Client: The target is a putative transcriptional regulator from Streptococcus merionis, possibly just one domain of it, and the binder is a nanobody, numbered sequentially.

Target: MKKENLTTFIASRIRTLRKEKRYSQEKLAVDSGLDPRYVNKFENGRYNARLETIDKLLETLETSYSEFFQFDLQINQRELNQLLQILSEMPEEEQHEKLKAILTLLKS

Starting nanobody: QVQLVESGGGSVQAGGSLRLSCAASGSISSFRRIGWYRQAPGKQRELVAAIFSDGTTGYADFVKGRFTISRDNAKNTVYLQMNSLKPEDTAVYYCKASRLSPDDFRSFVRYWGQGTQVTVSS

Structure prediction before any mutation:
Amino acid sequence: MKKENLTTFIASRIRTLRKEKRYSQEKLAVDSGLDPRYVNKFENGRYNARLETIDKLLETLETSYSEFFQFDLQINQRELNQLLQILSEMPEEEQHEKLKAILTLLKS
Amino acid sequence: QVQLVESGGGSVQAGGSLRLSCAASGSISSFRRIGWYRQAPGKQRELVAAIFSDGTTGYADFVKGRFTISRDNAKNTVYLQMNSLKPEDTAVYYCKASRLSPDDFRSFVRYWGQGTQVTVSS
Repeated sequence: MKKENLTTFIASRIRTLRKEKRYSQEKLAVDSGLDPRYVNKFENGRYNARLETIDKLLETLETSYSEFFQFDLQINQRELNQLLQILSEMPEEEQHEKLKAILTLLKS
Repeated sequence: QVQLVESGGGSVQAGGSLRLSCAASGSISSFRRIGWYRQAPGKQRELVAAIFSDGTTGYADFVKGRFTISRDNAKNTVYLQMNSLKPEDTAVYYCKASRLSPDDFRSFVRYWGQGTQVTVSS
């Protein structure tokens, strides 16, 4: 069995997000101010990255920590993430009203 | 709530130099990555150079040592020094700043300038 750990998880998430945003390994590395081969080596298990390096990669990919670590749901996360982003952009009073409406709909 | 204003563009002959400035209406120390992008007619906008708050820089391959990005936190300004300019460098140059939202760390906030034209004639 393949060993699973935090480094393997982070490498897999970087690879997924990089492909979604149509970055090559080299372009992501260079755009993040890293050695051109860094992302290739990291995704293939050759490095333990510093947290500061992960931050640079996430800033280049414009990915928040909550989007990156997505531990919570196995349900269609695309629509859930879209909903959460829309809610987070509105004032708290409006968020409350919308959430009450959503909960009412789901309980029916 | 942050405005970015580019300046320093203009027309120059091939081999010449220009220095672009990106002045921010707020403290640039709060942005962990600031970059210059360019867009030529009929092409997609592409990264030219980026600078991080720790001074780390990244450059597109086509720069080949001709451009230097720098920042001055006291002046809230990011610069792009462009040397050995070629006609292929003709484009509108944009400044972009981005960061995680400081209130909740759930979303990315992005600000773009309006752009400054650089024209390089042969």

How does it sit?

Consultant: It has no reliably predicted position on the target. Every structure and outcome here is computed, so experiments might say otherwise. Each trial edits the parent, meaning the best design so far.

Client: What does R33L/S107L do, in CDR1 and CDR3?

Consultant: Neither Arg33 nor Ser107 has an assignable partner. The pair is expected to hurt, and the nanobody's position stays uncertain, so contacts offer no explanation.

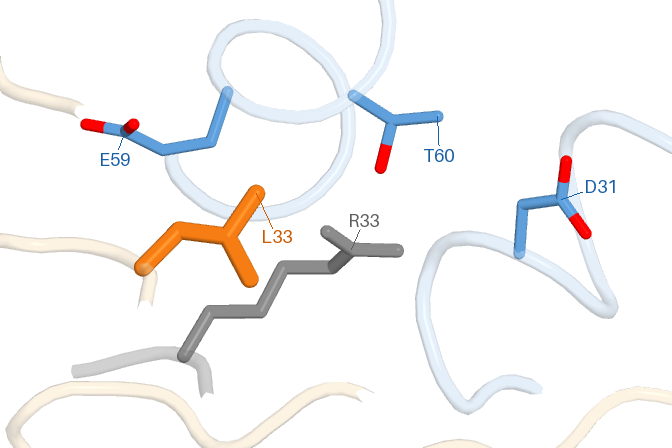
R33L near target Asp31, Glu59 and Thr60, with the old side chain gray, the new one orange and target residues blue. Only one of the repeated predictions is pictured each time, with dashes for its possible hydrogen bonds; the text follows the consensus of the predictions, so the two can differ.

Client: And A50V/F52H, both in CDR2?

Consultant: The contacts of Ala50 and Phe52 are also unknown. Computed binding goes down. With the variant still unplaced, I can't single out either edit.

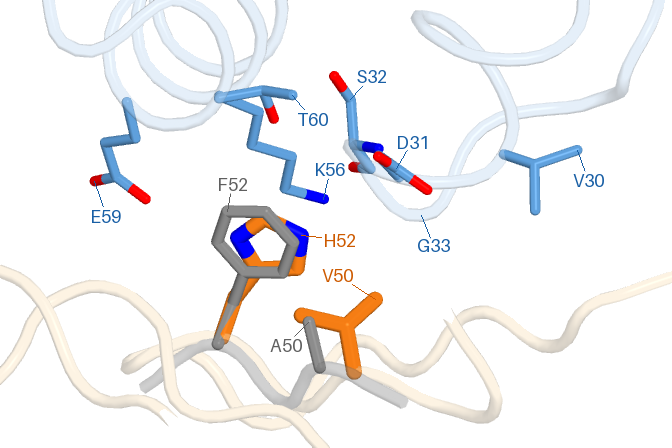
A50V/F52H near target Asp31, Ser32, Lys56 and Glu59.

Client: F105Y/F108Y adds hydroxyls to two CDR3 rings with no known partners. What happens?

Consultant: Predicted binding is about unchanged, and the starting design remains the parent. Tyr108 does lie against target Glu59, Glu62, Thr63 and Ser64, hydrogen bonding to Glu59, while Tyr105 grazes target Ser64, Tyr65 and Ser66. Visible contacts alone don't guarantee a gain.

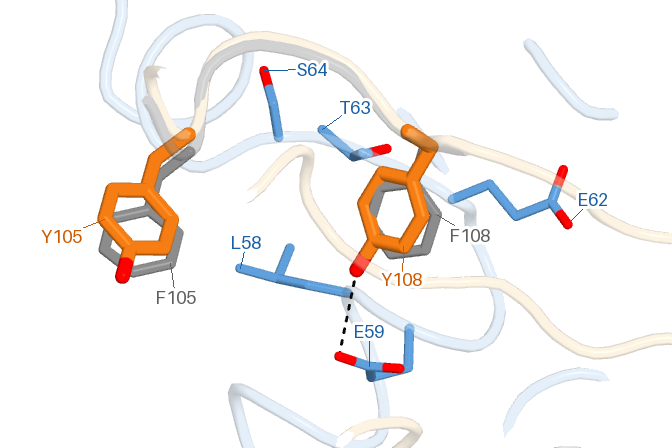
F105Y/F108Y with target Glu59, Glu62, Thr63 and Ser64.

Client: What about G58V/S107E, in CDR2 and CDR3?

Consultant: Gly58 and Ser107 have no defined contacts. This variant is predicted to bind far better and becomes the parent. Val58 rests against target Asp31, and Glu107 just brushes target Ser64. Replacing glycine may steady the backbone and supply a contact surface, though either edit could be responsible.

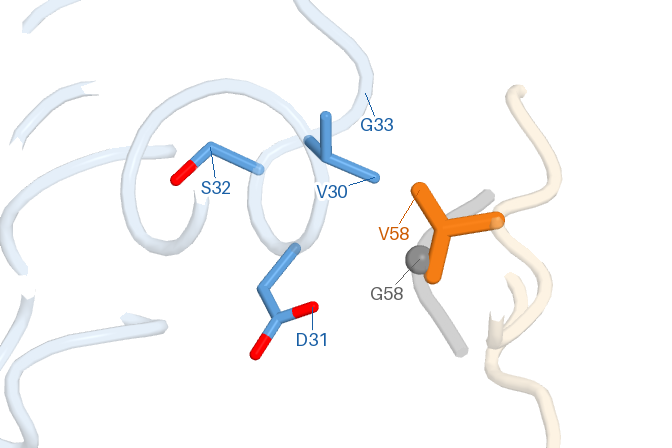
G58V beside target Val30, Asp31, Ser32 and Gly33.

Client: How does R99K/R106E/F108L fare in CDR3?

Consultant: In the parent, Arg99 makes a backbone hydrogen bond to target Glu59, Arg106 leans on target Ser66, and Phe108 covers target Glu59 and Glu62. Computed binding goes down sharply, and the placement becomes unreliable. Losing a ring and reversing a charge near an acidic surface are both plausible causes.

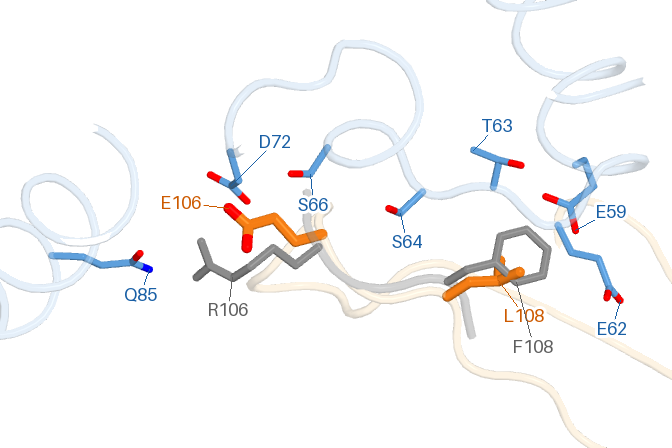
R106E/F108L overlaid on the parent's pose, with target Glu59, Glu62, Ser64 and Ser66.

Client: What would R33Y/D54Q change?

Consultant: Arg33 hydrogen bonds to the backbone of target Asp31 and touches target Glu59, while CDR2's Asp54 forms a salt bridge with target Lys56. The edits are expected to hurt badly. No dependable pose remains, perhaps because both remove a charge that complements the nearby target surface.

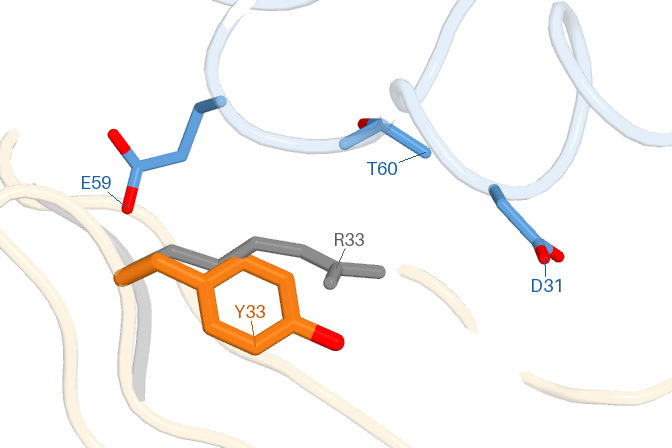
R33Y overlaid on the parent's pose, with target Asp31, Glu59 and Thr60.

Client: And T56S/F105W?

Consultant: Thr56, in CDR2, hydrogen bonds to target Lys56. Phe105 makes backbone hydrogen bonds with target Ser64, Tyr65 and Ser66, and nestles against Tyr65, Ser66 and Phe71. The variant is predicted to bind much worse. Ser56 keeps its bond, but Trp105 loses the Ser64 bond and the packing with Ser66 and Phe71. The larger ring may fit poorly, although serine's share is unknown.

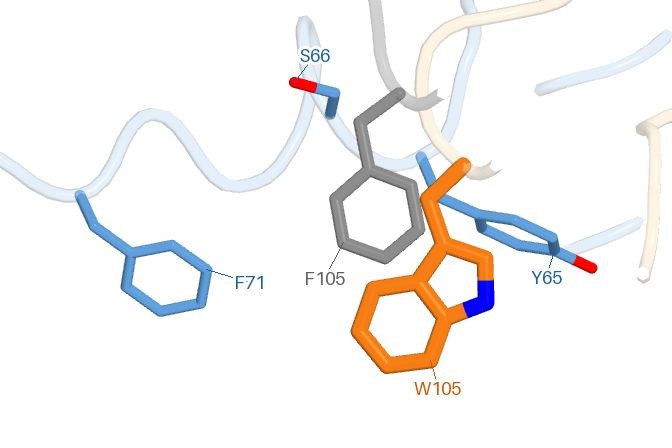
F105W with target Tyr65, Ser66 and Phe71.

Client: D54Q/R110P touches CDR2 and CDR3. What do those residues hold?

Consultant: Each holds a salt bridge, Asp54 with target Lys56 and Arg110 with target Glu62. Computed binding goes down steeply, leaving no trustworthy placement. Neither replacement is charged, and proline may also distort the loop. Both trials containing D54Q fare badly, but neither isolates it.

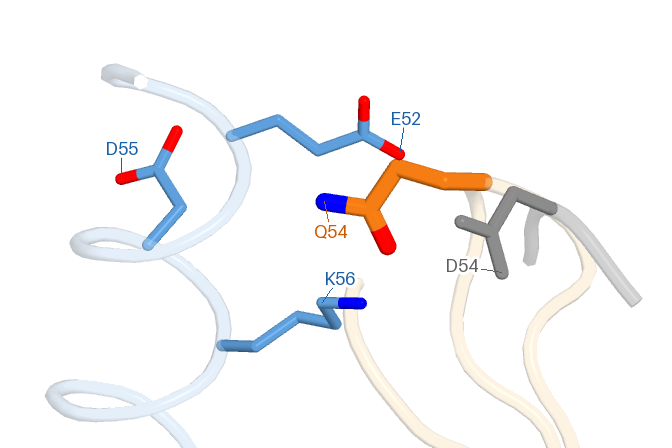
D54Q near target Glu52, Asp55 and Lys56.

Client: What about V58A/S98L?

Consultant: Val58 touches target Asp31, and CDR3's Ser98 hydrogen bonds to target Glu59. This pair is expected to help, and it is carried forward. Ala58 still reaches Asp31, while Leu98 lies against Glu59, whose carbon stem can suit a nonpolar neighbor. Binder Arg32 gains a salt bridge with Glu59 and Arg33 gains contact with target Thr60. In exchange, Arg32 and Leu100 stop packing against target Asp55, and Thr56 trades its hydrogen bond to target Lys56 for simple contact. The gain may reflect this broader resettling.

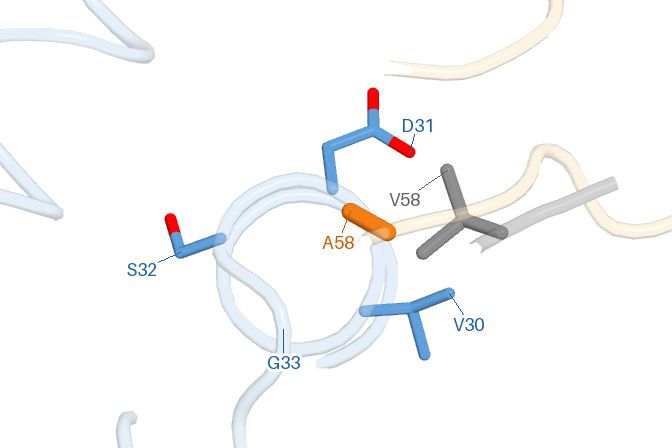
V58A beside target Val30, Asp31, Ser32 and Gly33.

Client: How does R99L/F108Y/R110K compare, all in CDR3?

Consultant: Arg99 now lacks a consistent partner. Phe108 spans target Glu59, Glu62, Thr63 and Ser64, while Arg110 touches Glu62, forming a salt bridge and a hydrogen bond to its backbone. Computed binding goes up, making this the parent. Tyr108 keeps the ring's contacts and adds a hydrogen bond to the Thr63 backbone. Lys110 retains only the salt bridge, and Leu99 stays out of steady contact. The added bond may contribute, but the three edits share the credit.

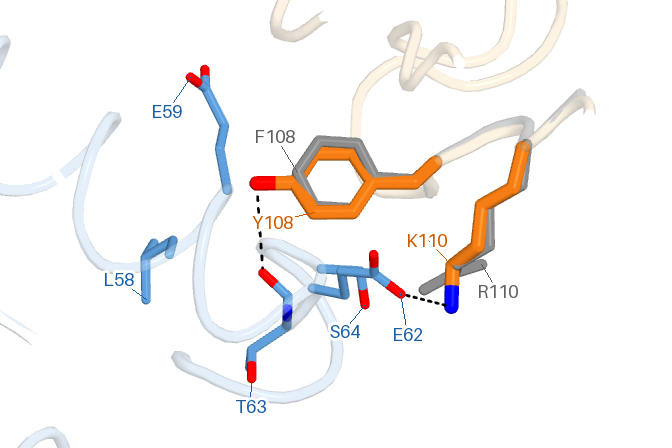
F108Y/R110K with target Glu59, Glu62, Thr63 and Ser64.

Client: And I34T/L100F?

Consultant: Ile34, in CDR1, has no lasting contact, and CDR3's Leu100 only skims target Tyr65. The variant is predicted to bind better, so both edits stay. Phe100 settles against Tyr65, while Thr34 finds no regular partner and Tyr108 loses its bond to target Thr63. Fuller contact between the aromatic residues is a likely reason, though Thr34 could act indirectly.

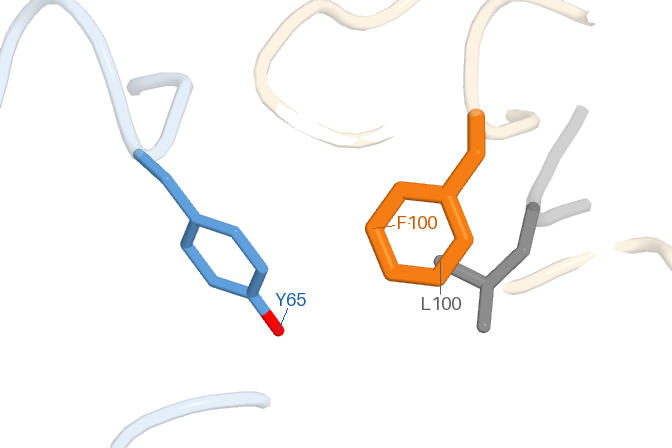
L100F beside target Tyr65.

Client: What happens with R32Q/F52L?

Consultant: CDR1's Arg32 forms salt bridges with target Asp55 and Glu59, also packing against the latter, and Phe52 lies against target Ser32 and Lys56. Computed binding goes down. Gln32 still touches Glu59 but loses both bridges, and Leu52 swaps Lys56 for Glu59. Binder Arg33 shifts from target Asp31 toward Glu59, Thr60 and Glu62, while Leu47 and Thr56 lose their packing. Both the missing charge and the smaller side chain probably cost something.

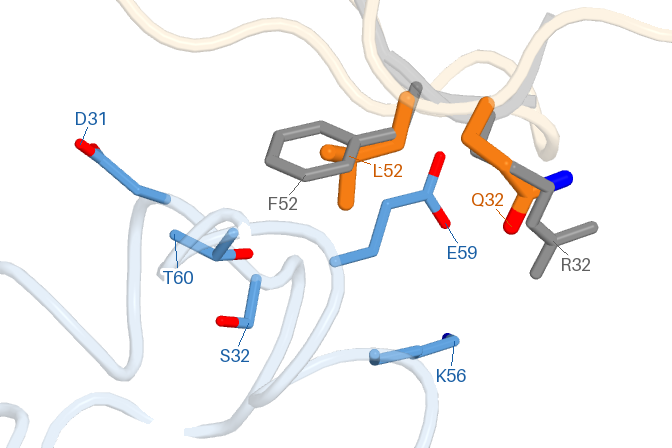
R32Q/F52L, with the parent overlaid on the new pose, near target Ser32, Lys56 and Glu59.

Client: F52Y/F100M changes that same Phe52, plus the Phe100 that meets target Tyr65. What is predicted?

Consultant: It is expected to hurt a great deal. Yet Tyr52 keeps the old contacts, reaches target Glu59, and hydrogen bonds to target Thr60 and the Asp31 backbone, while Met100 still touches Tyr65. The contacts don't explain the loss. Burying a hydroxyl or giving up a rigid ring might carry a cost.

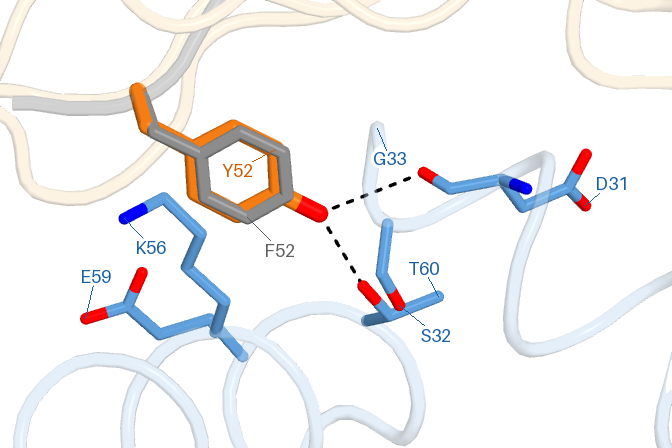
F52Y with target Asp31, Ser32, Lys56, Glu59 and Thr60.

Client: And F52L/F100L, at the same two positions?

Consultant: Again the parent's rings meet target Ser32 and Lys56, and Tyr65, respectively. This version is predicted to bind worse. Leu100 makes no consistent contact, and Leu52 exchanges Lys56 for target Glu59. Arg33, Leu47 and Thr56 change just as they do with R32Q/F52L, suggesting that Leu52 drives the rearrangement.

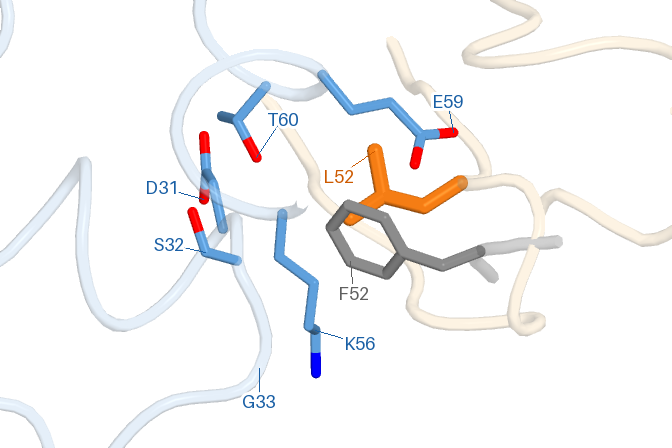
F52L with target Asp31, Ser32, Lys56 and Glu59.

Client: What about L98E/F105L?

Consultant: Leu98 rests on target Glu59, and Phe105 on target Tyr65. Computed binding goes down a long way. Glu98 sits close to target Glu62, where like charges probably repel, and Leu105 scarcely reaches Tyr65. Binder Ser53 gains hydrogen bonds to Glu59, but Asp54 loses its salt bridge, and Thr56 and Ala58 lose their packing.

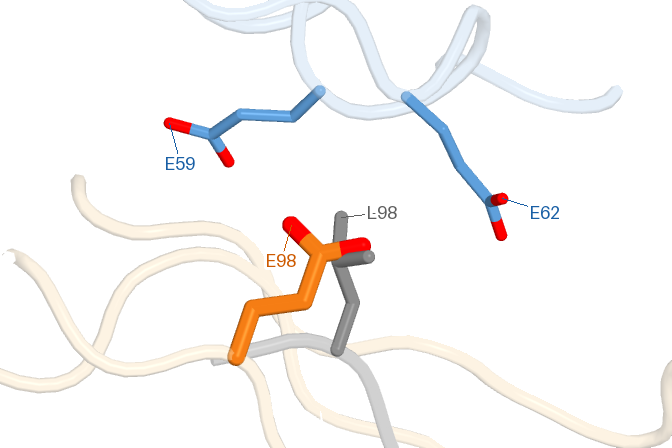
L98E near target Glu59 and Glu62.

Client: How does A58V/F100V/Y108F do?

Consultant: Ala58 touches target Asp31, Phe100 meets target Tyr65, and Tyr108 covers target Glu59, Glu62, Thr63 and Ser64. The combination is expected to hurt. Val58 and Phe108 preserve those contacts, but Val100 falls away from Tyr65, making it the likeliest cause. Binder Arg32 also trades its bridge with target Asp55 for a hydrogen bond to Tyr65.

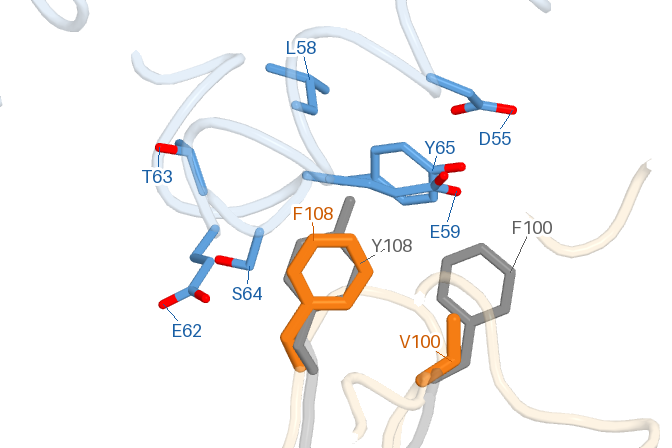
F100V/Y108F with target Glu59, Glu62, Ser64 and Tyr65.

Client: Which design comes out best overall?

Consultant: The parent reached with I34T/L100F, which carries I34T/G58A/S98L/R99L/L100F/S107E/F108Y/R110K relative to the start. It is predicted to bind far better than the starting design, with a confidently modelled interface.

Final nanobody: QVQLVESGGGSVQAGGSLRLSCAASGSISSFRRTGWYRQAPGKQRELVAAIFSDGTTAYADFVKGRFTISRDNAKNTVYLQMNSLKPEDTAVYYCKALLFSPDDFREYVKYWGQGTQVTVSS

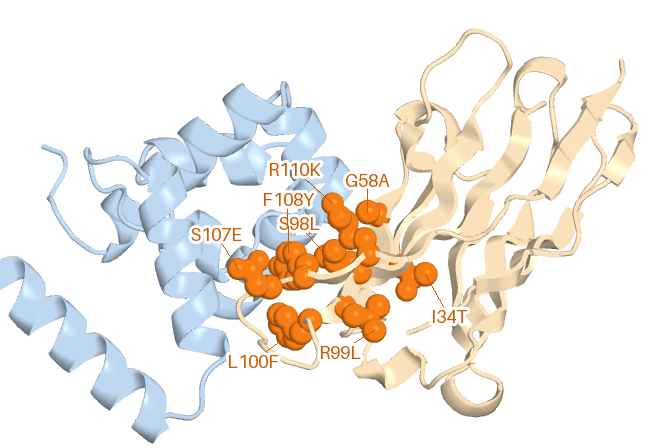
The whole final complex, with the target pale blue, the binder pale orange and side chains that differ from the start as orange spheres.

Client: So what does this target want from a binder?

Consultant: The predictions favor complementary charges on a largely helical, acidic surface. Binder Arg32 pairs with target Asp55 and Glu59, Lys96 and Lys110 with target Glu62, and Asp54 with target Lys56. Arg33 hydrogen bonds to the target Asp31 backbone.

They also favor phenylalanine at binder position 52, against target Ser32 and Lys56, and at 100 and 105, against target Tyr65. Position 108 suits an aromatic ring and 98 a nonpolar side chain, both over target Glu59. A small residue at 58 joins framework Leu47 against target Asp31, while binder Arg106, through its backbone, and Glu107 hydrogen bond to target Ser64 and Ser66.

The predictions argue against an acid at 98, neutralizing 32, 33 or 54, shrinking the rings, or enlarging those at 52 and 105. Because the edits come in groups, each of these preferences remains an inference.